Scientist: The target is a BrnT family toxin from an unclassified Pseudoalteromonas, possibly a single domain of it: MEFEWDDPLRQERRDIRNNYGEPRYQTIGKGPVGILFVVYTVRVYELGKPINRLISVRRANKKEILQYESRTFARGLQNER

The starting antibody Fv is: VH: QVQLKQSGAELMKPGASVKISCKATGYTFTSYRMEWVKQRPGHGLEWIGEIYPKSGVTNYNEKFKGKATLTADTSSNTAYMQLSSLTSEDSAVYYCARGRNSGRLFVGPLSFDFWGQGTSVTVSS VL: DIQLTQSPASLSASVGETVTITCRASGNIDYRLAWYQQKQGKSPQLLVYNAANLEDGVPSRFSGSGSGTQYSLKINSLQPEDFGNYYCQHWENFTVTFGGGTKLELK

Predicted starting complex, target first:
């Protein structure tokens, strides 16, 4: 699935569901077959350049799509796994 | 080469409206968001908002909702900001700037990589 | 909303010195920070994005670092053209915030 990283309505929030030993982010945006929910982390390698590392990609559920459409994803609950 | 050329200085009366233009050249206008920034002496830089020219989608700093209106004309590669109901608090230099794309990272704008020369607005009493 | 506190507000230094300007966020911003230089009478210019990525054409004497809530811009071996104002910038979703600025003056 190709995620549109430059979707003008893409939103994100820090993933606080667990202590992963590194920051993880949930991001929501357009894909080829609708809205996708993506979890990624950012690694800072040599020369201090950040690079993402994808953890998971799935279709957004109904609640997440509503959050995307209302621009409220960053304030949404993270207790649904 | 990327250039953002803004319209000239404006001397305005309180209560009037002003529209500032920002003409983009040297890149694909519809592929980047356009950002607007206010600078008053002693107040640093304040983000006003942004527009995605292809879609017309806008995002505003809450402080400037009702004060600023952002539009874009893709036929002339020009972004506009209108300021309404001018007061002395609106006297400032206003910049347009191009917002960098995400580069498969955090939600943007990541940074403002090219800036216009600024437009001075003076509201007299 | 995230607030950014720059320190110091002003700084005097000599050509050839090394200086550090800091930007502290009110919450964790995870590298979502940029640095700008603004010389007297000119538009701001991007120096560093993503906390540590040097913009093309910016001299290597500039470097950014930091993590979490604390970030720094370091200028090694100051040159006469480096004096001016410096701003940090954070973004998150649909919000962009600037720090209050740091004025760097010739001692």

All structures and binding outcomes here come from computation, not measurement.

Numbering sequentially along each chain, the first candidate has heavy-chain F106T and light-chain R32K. F106 lies against target E12, Y25 and V42, with a backbone hydrogen bond to R10, while R32 forms a salt bridge with E12. What happens?

Colleague: It ranks higher and becomes the current lead. T106 only grazes target P50 and N52, but K32 keeps the salt bridge, meets Y25 and hydrogen-bonds to Y40. Heavy-chain R104 also pairs with target E2. Removing the ring may make room for lysine, though neither mutation is tested alone.

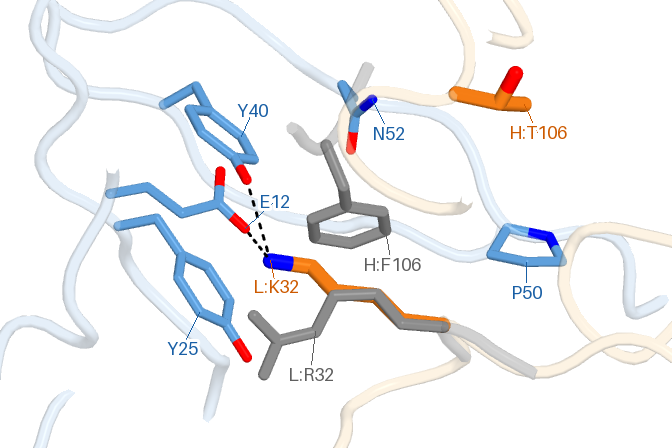
Heavy-chain F106T and light-chain R32K near target E12, Y25, Y40, P50 and N52, with old side chains gray, new ones orange and target residues blue. The close-ups each come from a single predicted structure, whose polar contacts are dashed; only those that persist from model to model count as bonds in the text.

Scientist: What about heavy-chain N101K, in CDR-H3? The asparagine hydrogen-bonds to target D6 and the backbone of W5.

Colleague: Predicted binding is improved, so K101 is carried forward. The lysine hardly reaches D6, but neighboring S102 gains hydrogen bonds to it. A positive charge near that aspartate probably helps.

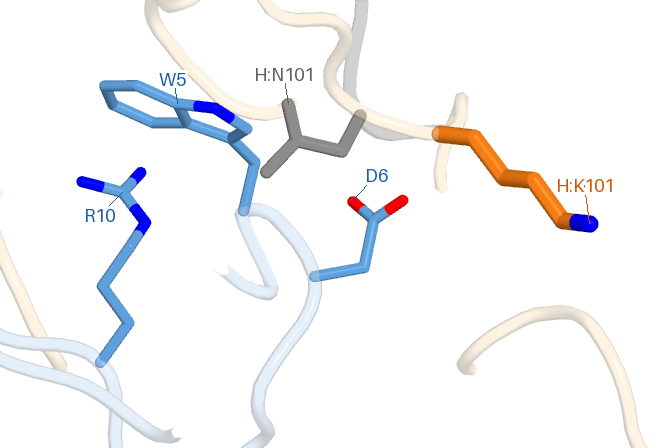
Heavy-chain N101K with target W5, D6 and R10.

Scientist: Now heavy-chain K101D and S111A, with light-chain K32R. K101 skims target D6, S111 has no lasting contact, and K32 engages E12, Y25 and Y40.

Colleague: That ranks far lower. Neither D101 nor A111 holds the target, and heavy-chain S102 loses its bonds to D6. R32 keeps E12 and Y25 but misses Y40. Repulsion between D101 and target D6 is a plausible contributor.

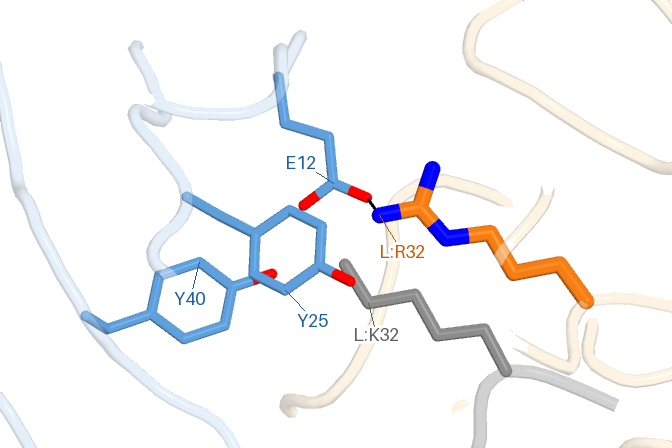
Light-chain K32R with target E12, Y25 and Y40.

Scientist: And heavy-chain R33L with light-chain N28S? R33 makes a salt bridge with target D6, and N28 rests against R14.

Colleague: The pair is predicted to destabilize the complex greatly. L33 only brushes target P8, and S28 scarcely meets R14. Leucine cannot pair with an aspartate, so the lost salt bridge is the likelier cause.

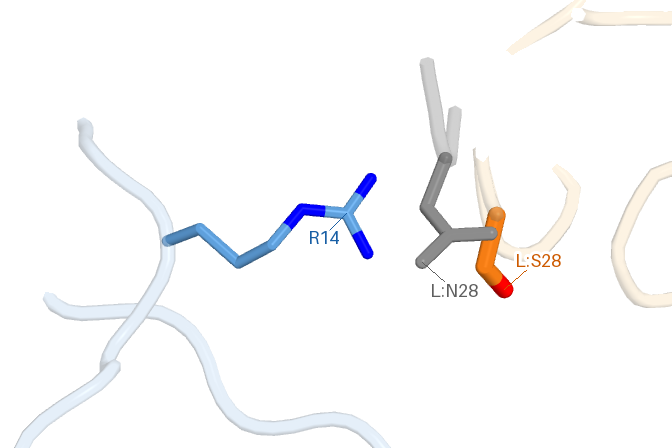
Light-chain N28S with target R14.

Scientist: Take light-chain I29M, N93K and F94Y. I29 grazes target Y25, N93 contacts Q11 and hydrogen-bonds to the E12 backbone, and F94 lies against L9, Q11 and R71.

Colleague: Predicted binding is sharply reduced. No reliable bound arrangement emerges, so contacts cannot explain it. Disturbing CDR-L3 where it meets the target's Q11 and E12 is one possibility.

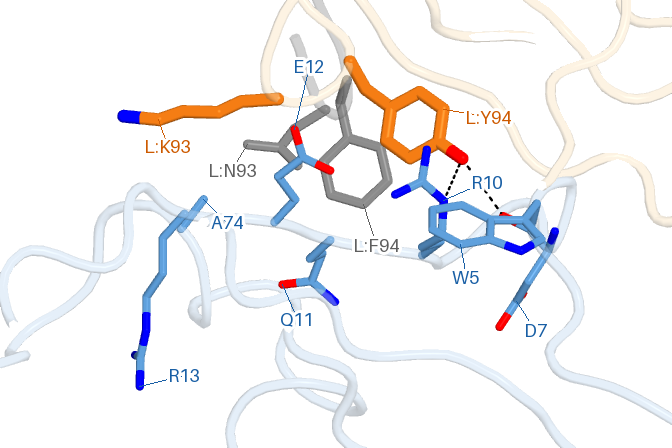
Light-chain F94Y and N93K with target W5, D7, R10, Q11, E12, R13 and A74.

Scientist: How about heavy-chain Y52I with light-chain D30N? Y52 sits against target P8. D30 pairs with R14, touches P23 and hydrogen-bonds to Y25.

Colleague: It falls far below the current lead. I52 still meets P8, but N30 contacts only P23 and V42. Asparagine has aspartate's shape without its charge, which suggests the R14 salt bridge matters, although I52 may contribute.

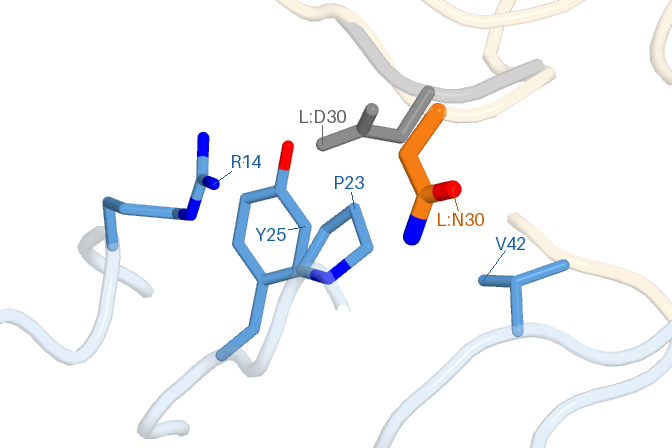
Light-chain D30N with target R14, P23, Y25 and V42.

Scientist: Consider heavy-chain K101D with L105N. K101 lies just within reach of target D6, while L105 contacts I51 and bonds backbone to backbone with N52.

Colleague: These are predicted to destabilize the complex severely, and no dependable pose is found. An acid near target D6 and a polar group beside hydrophobic I51 could each be costly.

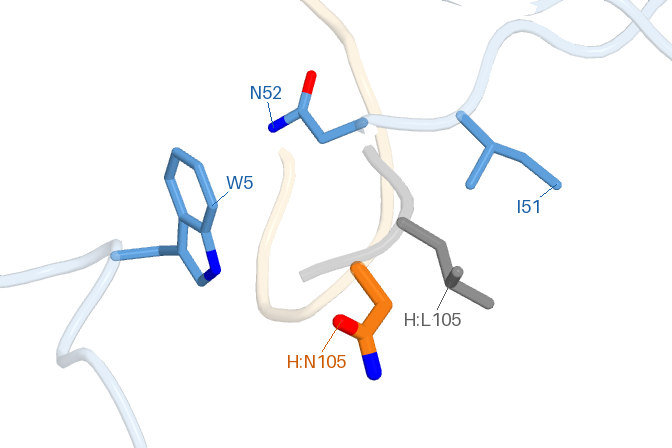
Heavy-chain L105N with target W5, I51 and N52.

Scientist: What do heavy-chain S102I and light-chain N53I do? S102 touches target W5 and bonds to D6 through both backbone and side chain. N53 leans on K49.

Colleague: The candidate ranks lower. I102 keeps W5 and the backbone bond but has no hydroxyl to offer D6, and I53 only skims K49 and P50. Either loss could account for it.

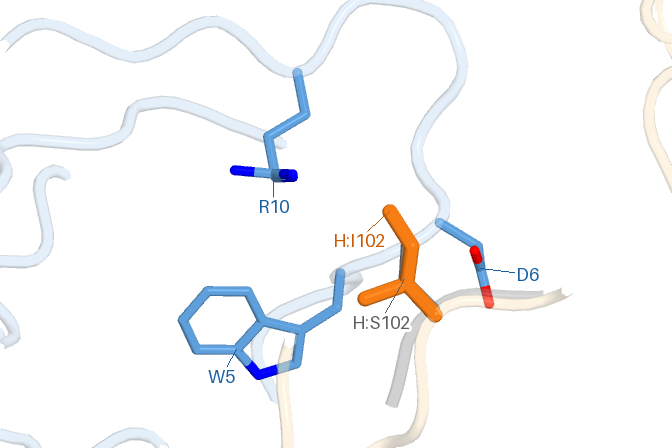
Heavy-chain S102I with target W5, D6 and R10.

Scientist: Next come light-chain D30M and K32I. The old residues form salt bridges with target R14 and E12, and hydrogen bonds with Y25 and Y40, respectively.

Colleague: Predicted binding is greatly reduced. M30 spreads over target P23, Y25, T41 and V42, while I32 hardly meets E12. Light-chain N28 gains backbone bonds to R14 and Y25, but the new contacts apparently cannot replace the charge pairs.

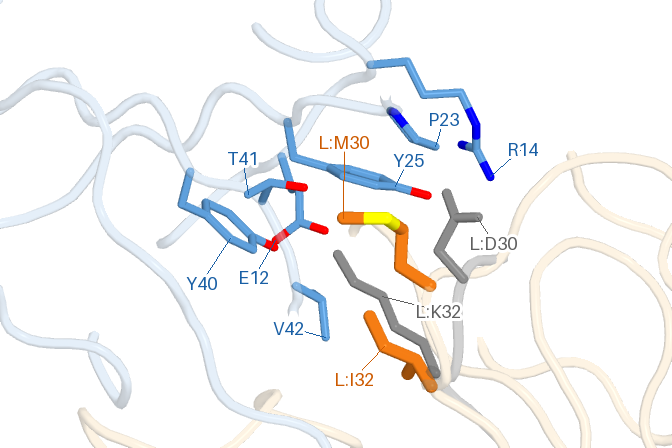
Light-chain D30M and K32I with target E12, R14, P23, Y25, Y40, T41 and V42.

Scientist: And heavy-chain Y52H with light-chain Y31L? Y52 contacts target P8, and Y31 covers V42, V44 and P50.

Colleague: This one ranks lower. H52 stays against P8, but L31 makes no persistent contact, and heavy-chain S102 loses its bonds to target D6. Leucine may be too short to span the hydrophobic patch that tyrosine covers.

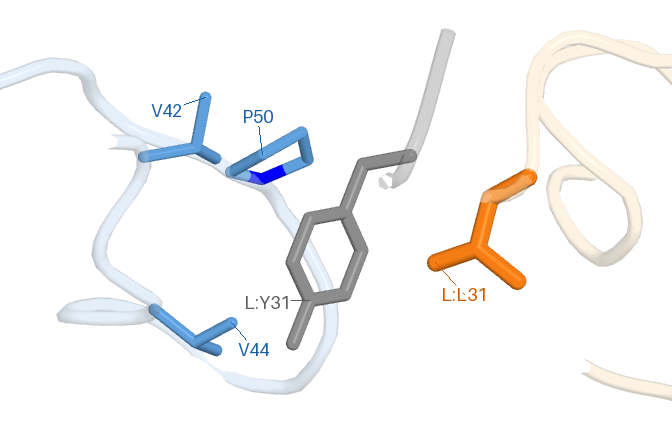
Light-chain Y31L with target V42, V44 and P50.

Scientist: Suppose we combine heavy-chain S55Y and G103M with light-chain N53V. S55 grazes target P8, G103 grazes N52, and N53 contacts K49.

Colleague: Together they are predicted to stabilize the complex, and all three join the current lead. Y55 settles against P8, M103 lightly touches W5 and N52, and V53 retains K49. Heavy-chain R33 and Y52 gain hydrogen bonds to target D6, while S102 loses its side-chain bond. An aromatic ring suits proline's surface, but the credit cannot be divided.

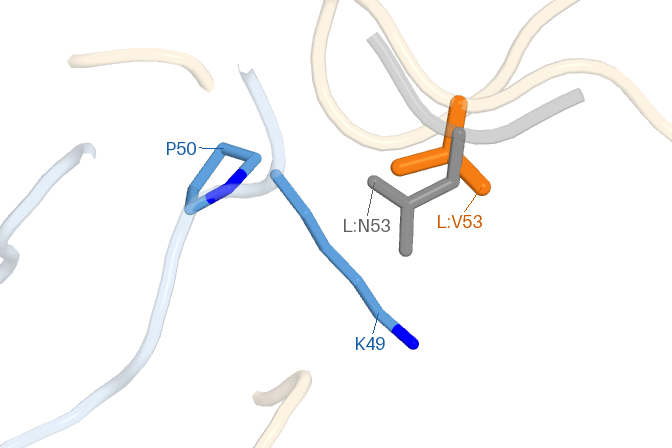
Light-chain N53V with target K49 and P50.

Scientist: What about heavy-chain K101Q? In the current lead, K101 forms a salt bridge with target D6.

Colleague: It ranks far lower. Q101 merely brushes target R10, and heavy-chain R33 and S102 lose their bonds to D6 too. This mutation comes alone, so lysine's charge seems to support the whole network around that aspartate.

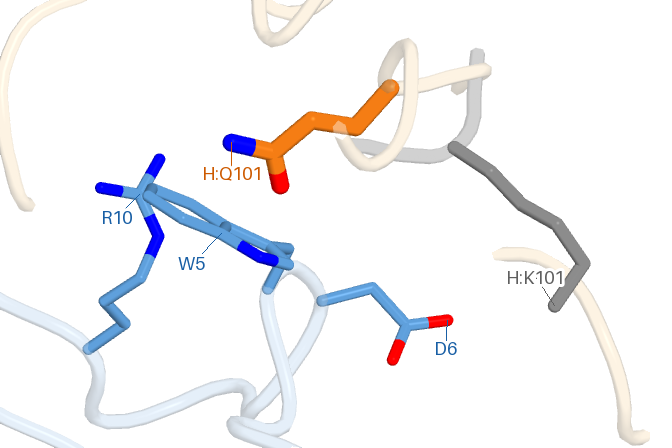
Heavy-chain K101Q with target W5, D6 and R10.

Scientist: Now heavy-chain Y52R and M103L, with light-chain N50K. Y52 hydrogen-bonds to target D6 and touches P8, M103 skims W5 and N52, and N50 meets P50.

Colleague: Predicted binding is reduced. L103 and K50 keep the old contacts. R52 retains P8 and forms a salt bridge with D6, but heavy-chain K101 loses its own. The added positive charge may simply compete for the same partner.

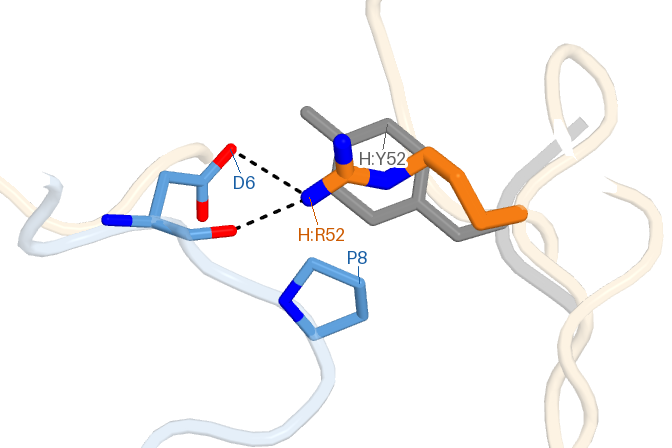
Heavy-chain Y52R with target D6 and P8.

Scientist: How do heavy-chain Y55K and light-chain N93R and F94L fare? Y55 contacts target P8, N93 holds Q11 and the E12 backbone, and F94 meets L9, Q11 and R71.

Colleague: They rank far lower, with no trustworthy pose to inspect. The earlier candidate with a long, positive residue at light-chain 93 and a replaced F94 behaved alike, hinting that this loop is sensitive. Losing heavy-chain Y55 may matter too.

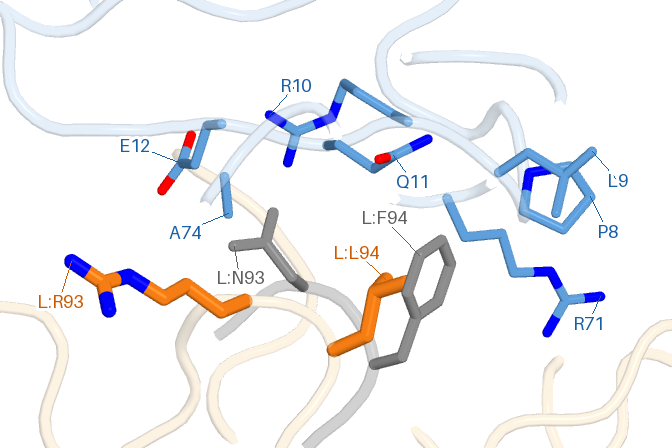
Light-chain F94L and N93R with target P8, L9, R10, Q11, E12, R71 and A74.

Scientist: And heavy-chain Y52F with light-chain D30Q? Y52 engages target D6 and P8, while D30 engages R14, P23 and Y25.

Colleague: The complex is predicted to be strongly destabilized. F52 keeps P8 but, lacking a hydroxyl, loses D6. Q30 touches P23, Y25 and V42 without the salt bridge or hydrogen bond. Every neutral replacement of D30 ranks far lower, pointing to its charge, though each comes with another mutation.

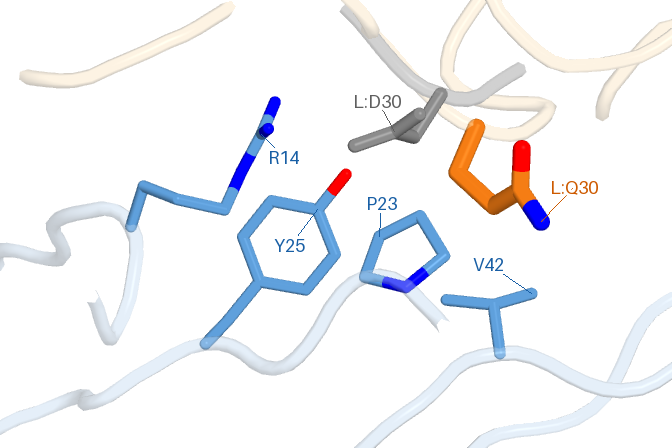
Light-chain D30Q with target R14, P23, Y25 and V42.

Scientist: What about heavy-chain V57Y and N59E? V57 touches target P8, and N59 hydrogen-bonds to R71.

Colleague: Predicted binding is reduced. Y57 reaches P8 and L9, and E59 forms a salt bridge with R71, but heavy-chain R33 and Y52 lose hydrogen bonds to target D6. The gains at the edge may shift the loop away from more valuable contacts.

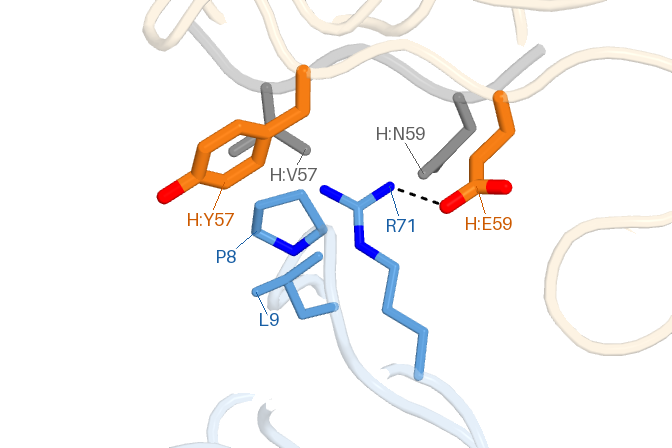
Heavy-chain V57Y and N59E with target P8, L9 and R71.

Scientist: Which design comes out best overall?

Colleague: The one with heavy-chain S55Y, N101K, G103M and F106T, and light-chain R32K and N53V. It ranks far higher than the start, with moderate confidence in its predicted interface. Its sequence is: VH: QVQLKQSGAELMKPGASVKISCKATGYTFTSYRMEWVKQRPGHGLEWIGEIYPKYGVTNYNEKFKGKATLTADTSSNTAYMQLSSLTSEDSAVYYCARGRKSMRLTVGPLSFDFWGQGTSVTVSS VL: DIQLTQSPASLSASVGETVTITCRASGNIDYKLAWYQQKQGKSPQLLVYNAAVLEDGVPSRFSGSGSGTQYSLKINSLQPEDFGNYYCQHWENFTVTFGGGTKLELK

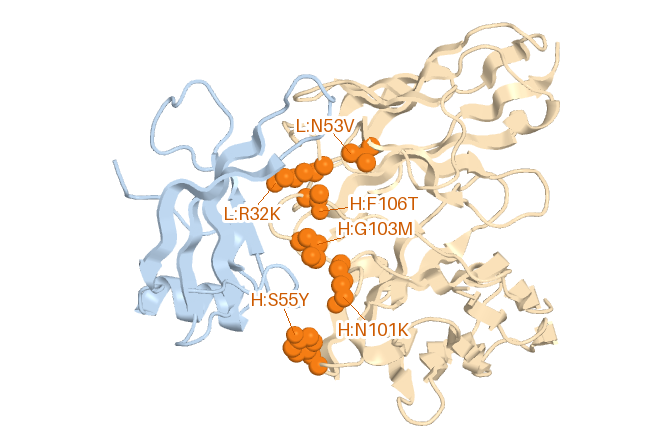
The whole final complex, with the target pale blue, the binder pale orange and side chains that differ from the start as orange spheres.

Scientist: So what does this target want from a binder?

Colleague: The predictions favor a charged and polar network around target D6: positive heavy-chain R33 and K101, the hydroxyl of Y52, and the backbone of S102. Lysine at 101 has the clearest support, because it is tested alone. On the light chain, they favor an acid at 30 facing target R14 and a lysine at 32 reaching E12 and Y40.

They also favor heavy-chain Y52, Y55 and V57 around target P8, hydrophobic L105 beside I51, and CDR-H3 backbone bonds to N52. Light-chain Y31 supplies a broad ring over target V42, V44 and P50, while N93 and F94 hold the stretch around L9 to E12.

They disfavor neutralizing those charges, putting an acid at heavy-chain 101, or replacing light-chain N93 and F94 together. Even a new salt bridge comes with a lower rank when it costs existing bonds to target D6.